Researcher: The binder covers a patch of ribosomal protein bL9 from Treponema pallidum where loops, a strand and short helices bring together hydrophobic side chains, tyrosines and positive charges.

The target is MKIILNQDVKILGEEGDVKEVAAGYFRNYLYPRNLAVPHNRFTVARFKQRQQDIEMRKSLKRQDAANLKARLEAQPVVIAMPAGTNGKLYGAVTSHTVAEQLACMGFEVERKRVEVPGLTLKCVGNYHVTIRLYEEICAVVPVTIKNQSEADSVSE

The starting binder is SGEDRALEREADRLYRELVREYEEYGNVDPEEFPLLRGNYQIIMRDSRRLRREGRGMSRREYEALRQDIRDMRKQFISLVKRVLQ

Predicted structure:
């Protein structure tokens, strides 16, 4: 059935979004908790009246994402990994690896939002990793992968 | 009915995996898990109601509840697969 989200619901979408959900889930979980309302001419009209407030809340999310983008892009990420003399890593750098390094630097970024070129990085070098923040706002973060056997002077 | 049993088995398997990933490995967002657990609990409640009270329902009530359970299981499976991947 078609519903309108009355607030942000992480697995479904944002406030004001129109979604298709199972009727039993709506009636027994979403509606009693005021998470969603039925999509009809009356609820559509009420949400049109709220549209300015909804857009203002989205504008604040965009501002927060732009600020986080600036902070992420201002701080180079350095990852030390075990590698051979040819520069090939014994393992790989993944979105999980990058997300953990970002957490150590004080950035709370979900692993699923981190996009590593080619899904994994297998060699030392300089790369750019994309982090999806909100809507079309992304941070393009320079990431340097160094050989850990040279790393006692270059970690962080 | 065979498709309904297949949906039931898949939903139950995925719920066990979801719980394991949340409780044992911490791999499920604490804001997402209650939404999925609540969905599964409603599926189980309505499934028990259909088994216990189904003979006392009109044909229309029985089919409506059965279809509701089927739709909720399909949606639950889709949501859990997205969360676990």
């Amino acid at each position: 059935m078609k519903i309108i989200l009355n607030q942000d619901v992480k697995i479904l979408g944002e406030e004001g979004d129109v979604k298709e959900v199972a009727a039993g889930y709506f009636r027994n979980y979403l509606y009693p908790r005021n998470l969603a309302v039925p999509h009809n001419r009356f609820t559509v009209a009420r949400f049109k009246q709220r549209q300015q407030d909804i857009e203002m809340r989205k504008s604040l999310k965009r501002q927060d994402a732009a600020n986080l983008k600036a902070r992420l892009e201002a701080q180079p990420v350095v990852i030390a990994m075990p590698a051979g003399t040819n520069g090939k890593l014994y393992g790989a750098v993944t979105s999980h690896t990058v997300a953990e390094q970002l957490a150590c630097m004080g950035f709370e970024v979900e692993r699923k939002r981190v996009e590593v070129p080619g899904l994994t990085l297998k060699c030392v070098g300089n790369y750019h990793v994309t982090i999806r923040l909100y809507e079309e706002i992304c941070a393009v973060v320079p990431v340097t992968i160094k050989n850990q056997s040279e790393a006692d002077s270059v970690s962080e | 009915s065979g498709e309904d049993r297949a949906l039931e088995r898949e939903a139950d398997r995925l719920y066990r995996e979801l719980v394991r990933e949340y409780e044992e490995y911490g791999n499920v967002d604490p804001e997402e898990f209650p939404l999925l657990r609540g969905n599964y609990q409603i599926i189980m409640r309505d499934s028990r109601r259909l088994r216990r009270e189904g003979r006392g329902m009109s044909r229309r009530e029985y089919e409506a509840l059965r279809q509701d359970i089927r739709d909720m299981r399909k949606q639950f499976i889709s949501l859990v697969k997205r969360v676990l991947q």

How should I read your answers?

Modeller: Every structure and binding outcome here is predicted by computer, not measured. Each step is compared with the running best, initially the starting binder.

Researcher: Take L35Y. The binder's Leu35, in helix 2, rests against target Val9, Ile11 and Tyr29, with a backbone hydrogen bond to target Tyr25.

Modeller: The predicted effect is strongly negative, and no reliable binding position emerges. Tyrosine is probably too bulky and polar for this hydrophobic niche.

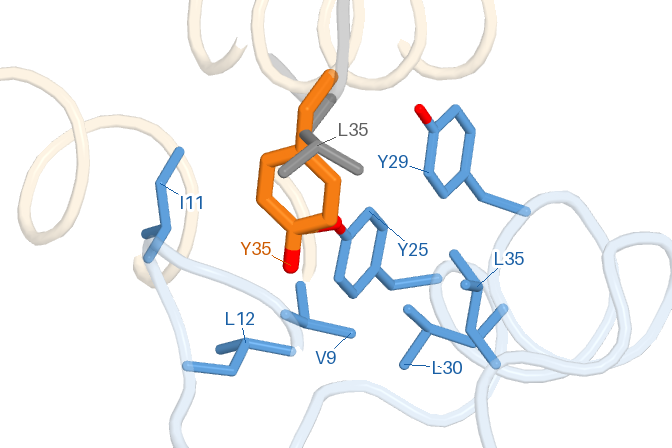
L35Y near target Val9, Ile11, Tyr25 and Tyr29, with the old side chain gray, the new one orange and target residues blue. Only one of the repeated predictions is pictured each time, with dashes for its possible hydrogen bonds; a bond that most other predictions lack is treated as absent in the text.

Researcher: What about E32Q? Glu32, in binder helix 2, lies against target Lys10 and Ile11 and forms a salt bridge with Lys112.

Modeller: That swap is expected to reduce affinity sharply, and the binder's placement becomes uncertain. Glutamine keeps the length but loses the charge, suggesting that the salt bridge matters.

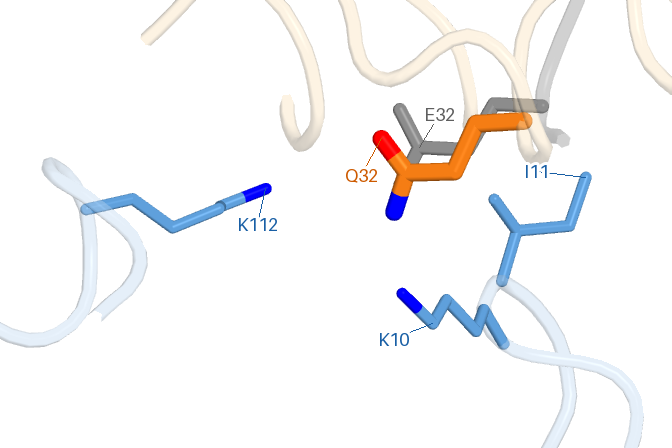
E32Q with target Lys10, Ile11 and Lys112.

Researcher: Binder Leu36, also in helix 2, touches target Ile11. What does L36F do?

Modeller: It is predicted to destabilize the complex severely, leaving no dependable arrangement. A rigid ring may not fit where the branched leucine meets Ile11.

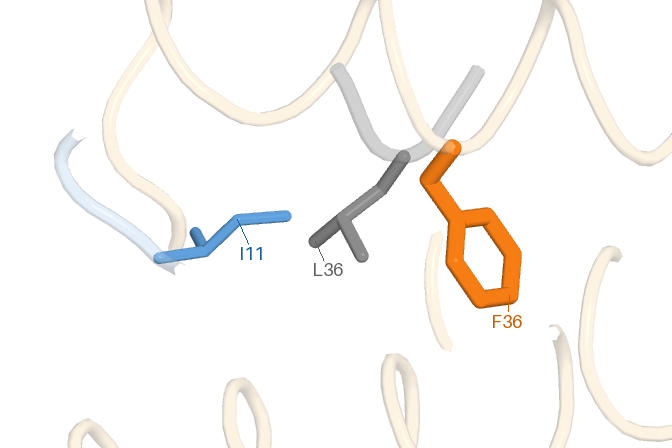
L36F laid onto the earlier design's pose, beside target Ile11.

Researcher: And E32F, replacing the binder glutamate that contacts target Lys10, Ile11 and Lys112?

Modeller: It underperforms badly in silico, with no convincing docking. Phenylalanine offers hydrophobic surface, but like glutamine it cannot pair with a lysine's charge, a plausible shared cause.

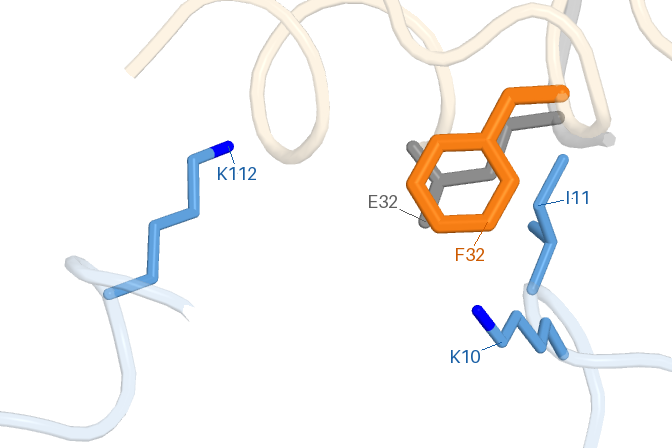
E32F with target Lys10, Ile11 and Lys112.

Researcher: In binder helix 3, Arg82 hydrogen-bonds to the backbone of target Ile11. How does R82H fare?

Modeller: The predicted effect is positive, so this becomes the running best. His82 makes no lasting contact with the target, so the contacts don't explain the gain. Removing a positive charge near a lysine-bearing loop may help.

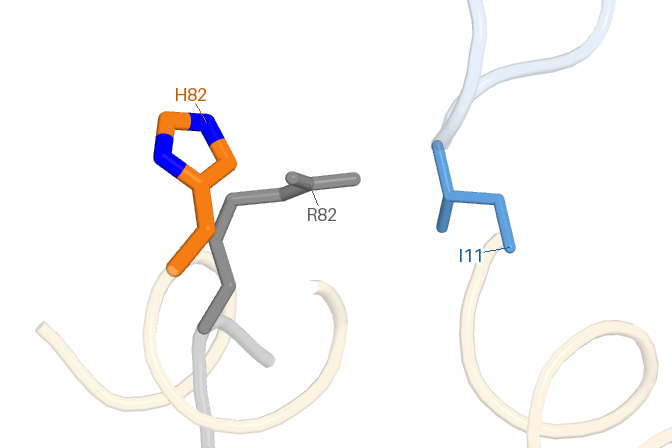
R82H beside target Ile11.

Researcher: Now I42F with L79G. Ile42, in binder helix 2, sits on target Asn28 and Tyr29, while Leu79, in helix 3, grazes target Ile11 and Leu12.

Modeller: Together they are expected to reduce affinity greatly, and the binder finds no clear position. The ring could crowd the target, or glycine could loosen helix 3. This step cannot separate the two.

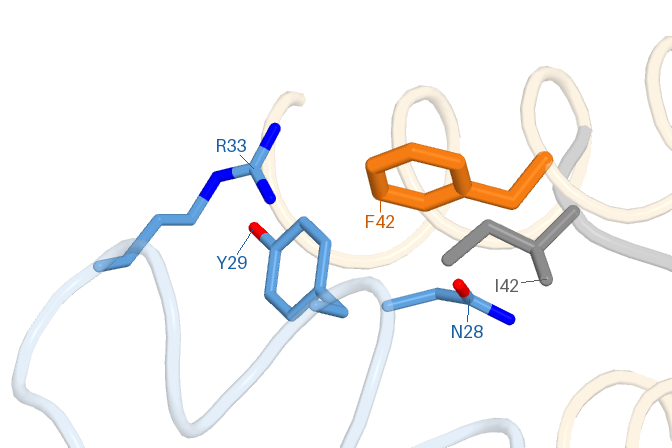
I42F with target Asn28, Tyr29 and Arg33.

Researcher: What if L36Y replaces the binder leucine that meets target Ile11?

Modeller: The complex is predicted to be strongly destabilized, and its geometry is unresolved. Both aromatic swaps here fare poorly, which points to ring size or shape more than to tyrosine's hydroxyl.

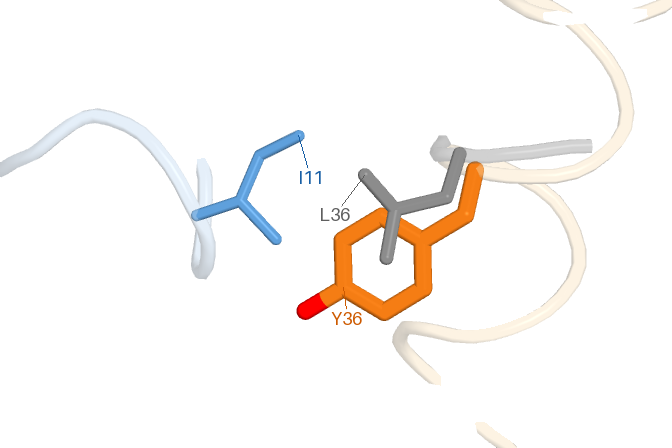
L36Y laid onto the earlier design's pose, beside target Ile11.

Researcher: E32D shortens the binder glutamate that lies along target Lys10 and Ile11 and pairs with Lys112. What happens?

Modeller: It falls far short of the running best in silico, without a trustworthy binding mode. Aspartate keeps the charge but is one methylene shorter, so the position seems to need reach as well.

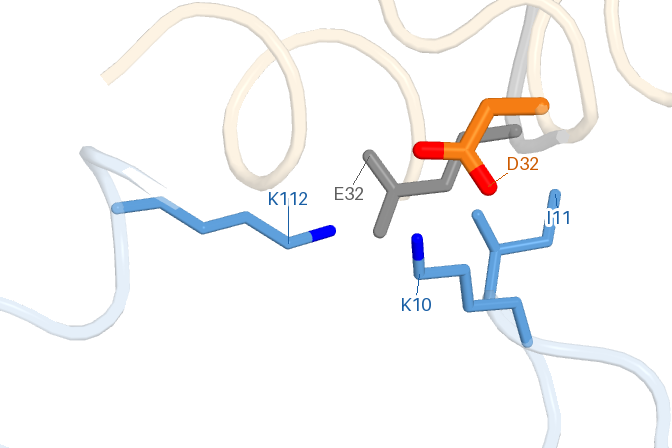
E32D with target Lys10, Ile11 and Lys112.

Researcher: Consider Y25L with N27D. The binder's own Tyr25, in helix 1, has no regular target contact, and its loop residue Asn27 hydrogen-bonds to target Arg111.

Modeller: The pair is expected to enhance affinity, and both swaps join R82H in the running best. Asp27 forms a salt bridge with Arg111, while Leu25 stays off the target. The charge pairing is an appealing explanation, but neither swap appears alone, so the credit can't be assigned.

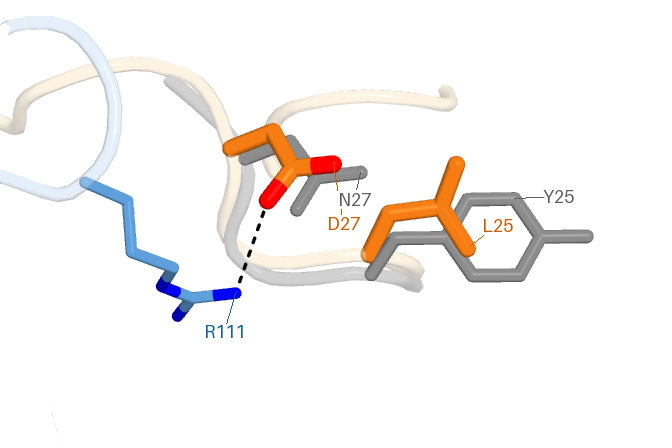
N27D and Y25L, with target Arg111.

Researcher: Phe76, in binder helix 3, has no consistent contact with the target. What comes of F76L?

Modeller: It outperforms the running best in silico and is carried forward. Leu76 doesn't engage the target either, but binder Met72 picks up packing against target Tyr25, and binder Gln75 loses its contact with target Val21. The smaller side chain may let helix 3 settle differently.

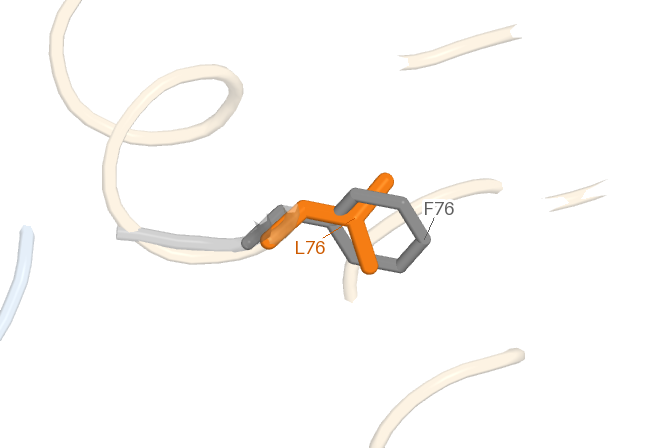
F76L, with no target residue close enough to be drawn.

Researcher: And H82Q, at the binder histidine that makes no lasting target contact?

Modeller: The predicted effect is neutral, so histidine stays. Gln82 only brushes target Ile11. Two largely uncharged residues perform alike, consistent with the earlier gain coming from the removal of arginine.

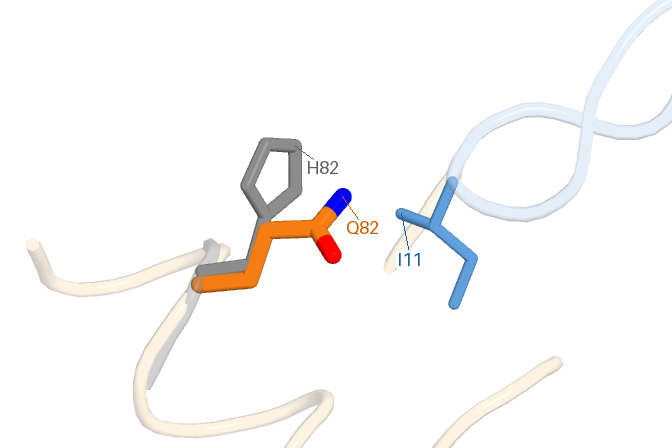
H82Q beside target Ile11.

Researcher: How about M44Q with Q75M? Met44, in binder helix 2, doesn't engage the target. Gln75, in helix 3, hydrogen-bonds to the backbone of target Ala22 and leans on Ala22 and Tyr25.

Modeller: The predicted effect is heavily negative. Gln44 stays clear of the target, and Met75 lies against target Val21 and Tyr25 without the hydrogen bond. Binder Asn39 gains a hydrogen bond to target Tyr25, and binder Asp68 bonds to and packs against target Asn28. However, binder Pro34 loses its backbone hydrogen bond to target Tyr29, and binder Leu35 leaves target Val9 and Ile11. Losing the Gln75 anchor may shift the binder, though M44Q could contribute.

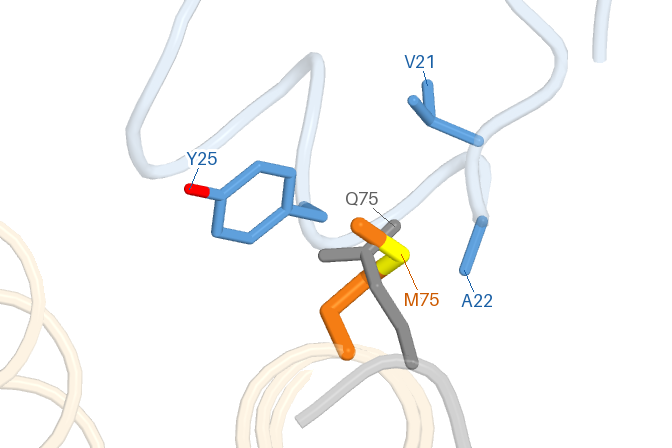
Q75M with target Val21, Ala22 and Tyr25.

Researcher: Arg45, in binder helix 2, donates a hydrogen bond to target Asn28. What does R45F give?

Modeller: It underperforms in silico, though less drastically than the previous step. Phe45 has no persistent target contact. Its ring cannot replace the hydrogen bond, which probably accounts for the loss.

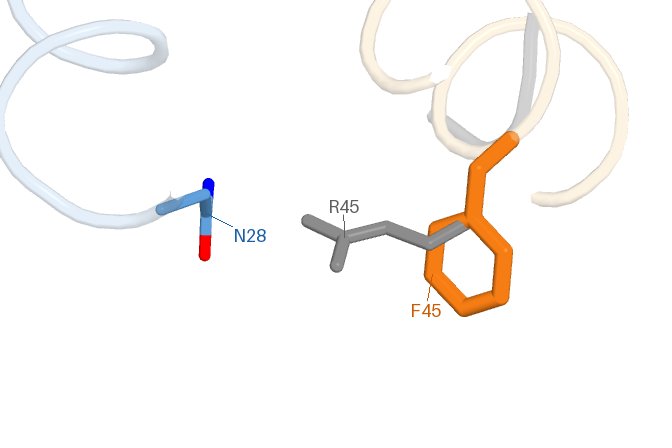
R45F beside target Asn28.

Researcher: Asp68, in binder helix 3, forms a salt bridge with target Arg27. What about D68Y?

Modeller: A steep drop in affinity is expected, and the binder has no well-defined position. Tyrosine removes the negative charge and adds bulk, and either could be responsible.

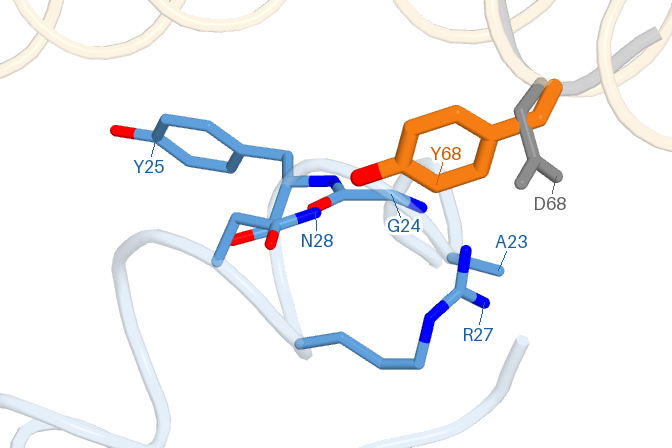
D68Y laid onto the earlier design's pose, near target Gly24, Tyr25, Arg27 and Asn28.

Researcher: Suppose E31Y comes with D68N. Binder Glu31, in a loop, just skims target Lys10, and Asp68 again starts out paired with target Arg27.

Modeller: They are predicted to destabilize the complex greatly, with no credible docking. Asparagine is about the size of aspartate, so lost charge would fit both swaps at position 68. E31Y also removes an acid near a lysine, though, so the blame is uncertain.

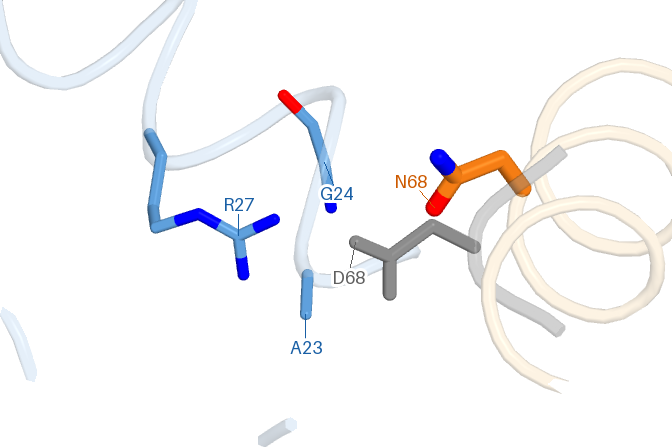
D68N laid onto the earlier design's pose, near target Ala23, Gly24 and Arg27.

Researcher: What does E32D do on the present running best, where binder Glu32 still contacts target Lys10, Ile11 and Lys112?

Modeller: Again the predicted effect is strongly negative. This time the contacts can be read: Asp32 still touches Ile11 but loses both the packing on Lys10 and the salt bridge to Lys112. That supports the idea that aspartate is too short.

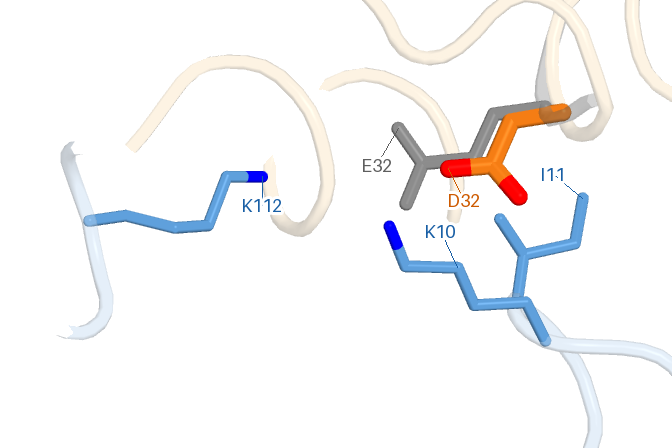
E32D with target Lys10, Ile11 and Lys112.

Researcher: And I42V, trimming the binder isoleucine that rests on target Asn28 and Tyr29?

Modeller: It is expected to reduce affinity by a wide margin. Val42 keeps Asn28 but no longer reaches Tyr29, and binder Glu32 now sits near the like-charged target Glu110. Isoleucine's extra carbon seems important for packing against the tyrosine ring.

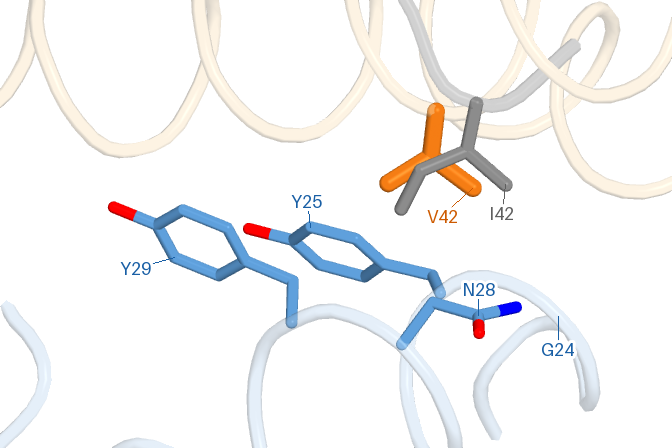
I42V with target Gly24, Tyr25, Asn28 and Tyr29.

Researcher: Which design comes out best overall?

Modeller: The one carrying Y25L, N27D, F76L and R82H. It far outperforms the starting binder in silico, and its interface is predicted with confidence.

Its sequence is SGEDRALEREADRLYRELVREYEELGDVDPEEFPLLRGNYQIIMRDSRRLRREGRGMSRREYEALRQDIRDMRKQLISLVKHVLQ

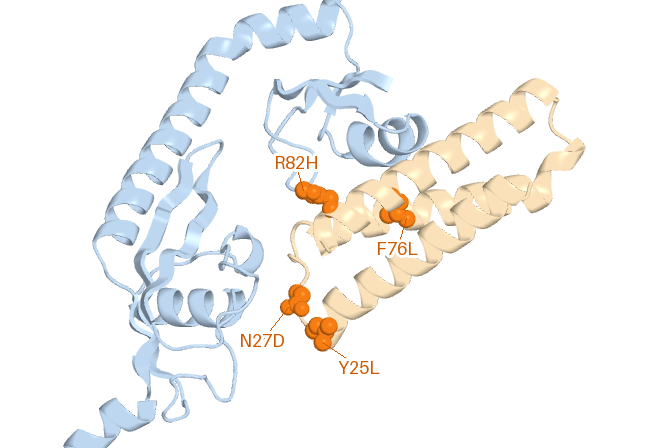
The whole final complex, with the target pale blue, the binder pale orange and side chains that differ from the start as orange spheres.

Researcher: So what does this target want from a binder?

Modeller: The predictions favor closely fitted aliphatic side chains on helix 2: Leu35 against target Val9, Ile11 and Tyr29, Leu36 against target Ile11, and Ile42 against target Asn28 and Tyr29. On helix 3, Met72 covers target Ala22, Gly24 and Tyr25, though no swap tests it.

Around that center, they favor acids facing the target's positive charges. Binder Glu32 appears to need both its charge and its length to reach target Lys112, and binder Asp68 pairs with target Arg27. Binder Asp27 and Asp29 pair with target Arg111 and Lys10, though their individual worth is unknown. Hydrogen-bond donors also look worth keeping: binder Arg45 for target Asn28 and, less certainly, binder Gln75 for the backbone of target Ala22.

The modelled gains come from the margins of the interface or outside it, including leucine at binder position 76 and histidine at 82, where glutamine does about as well. The predictions argue against aromatic rings at binder positions 32, 35, 36, 45 and 68, against shortening Glu32 or Ile42, and against neutralizing the acids that meet target Lys112 and Arg27.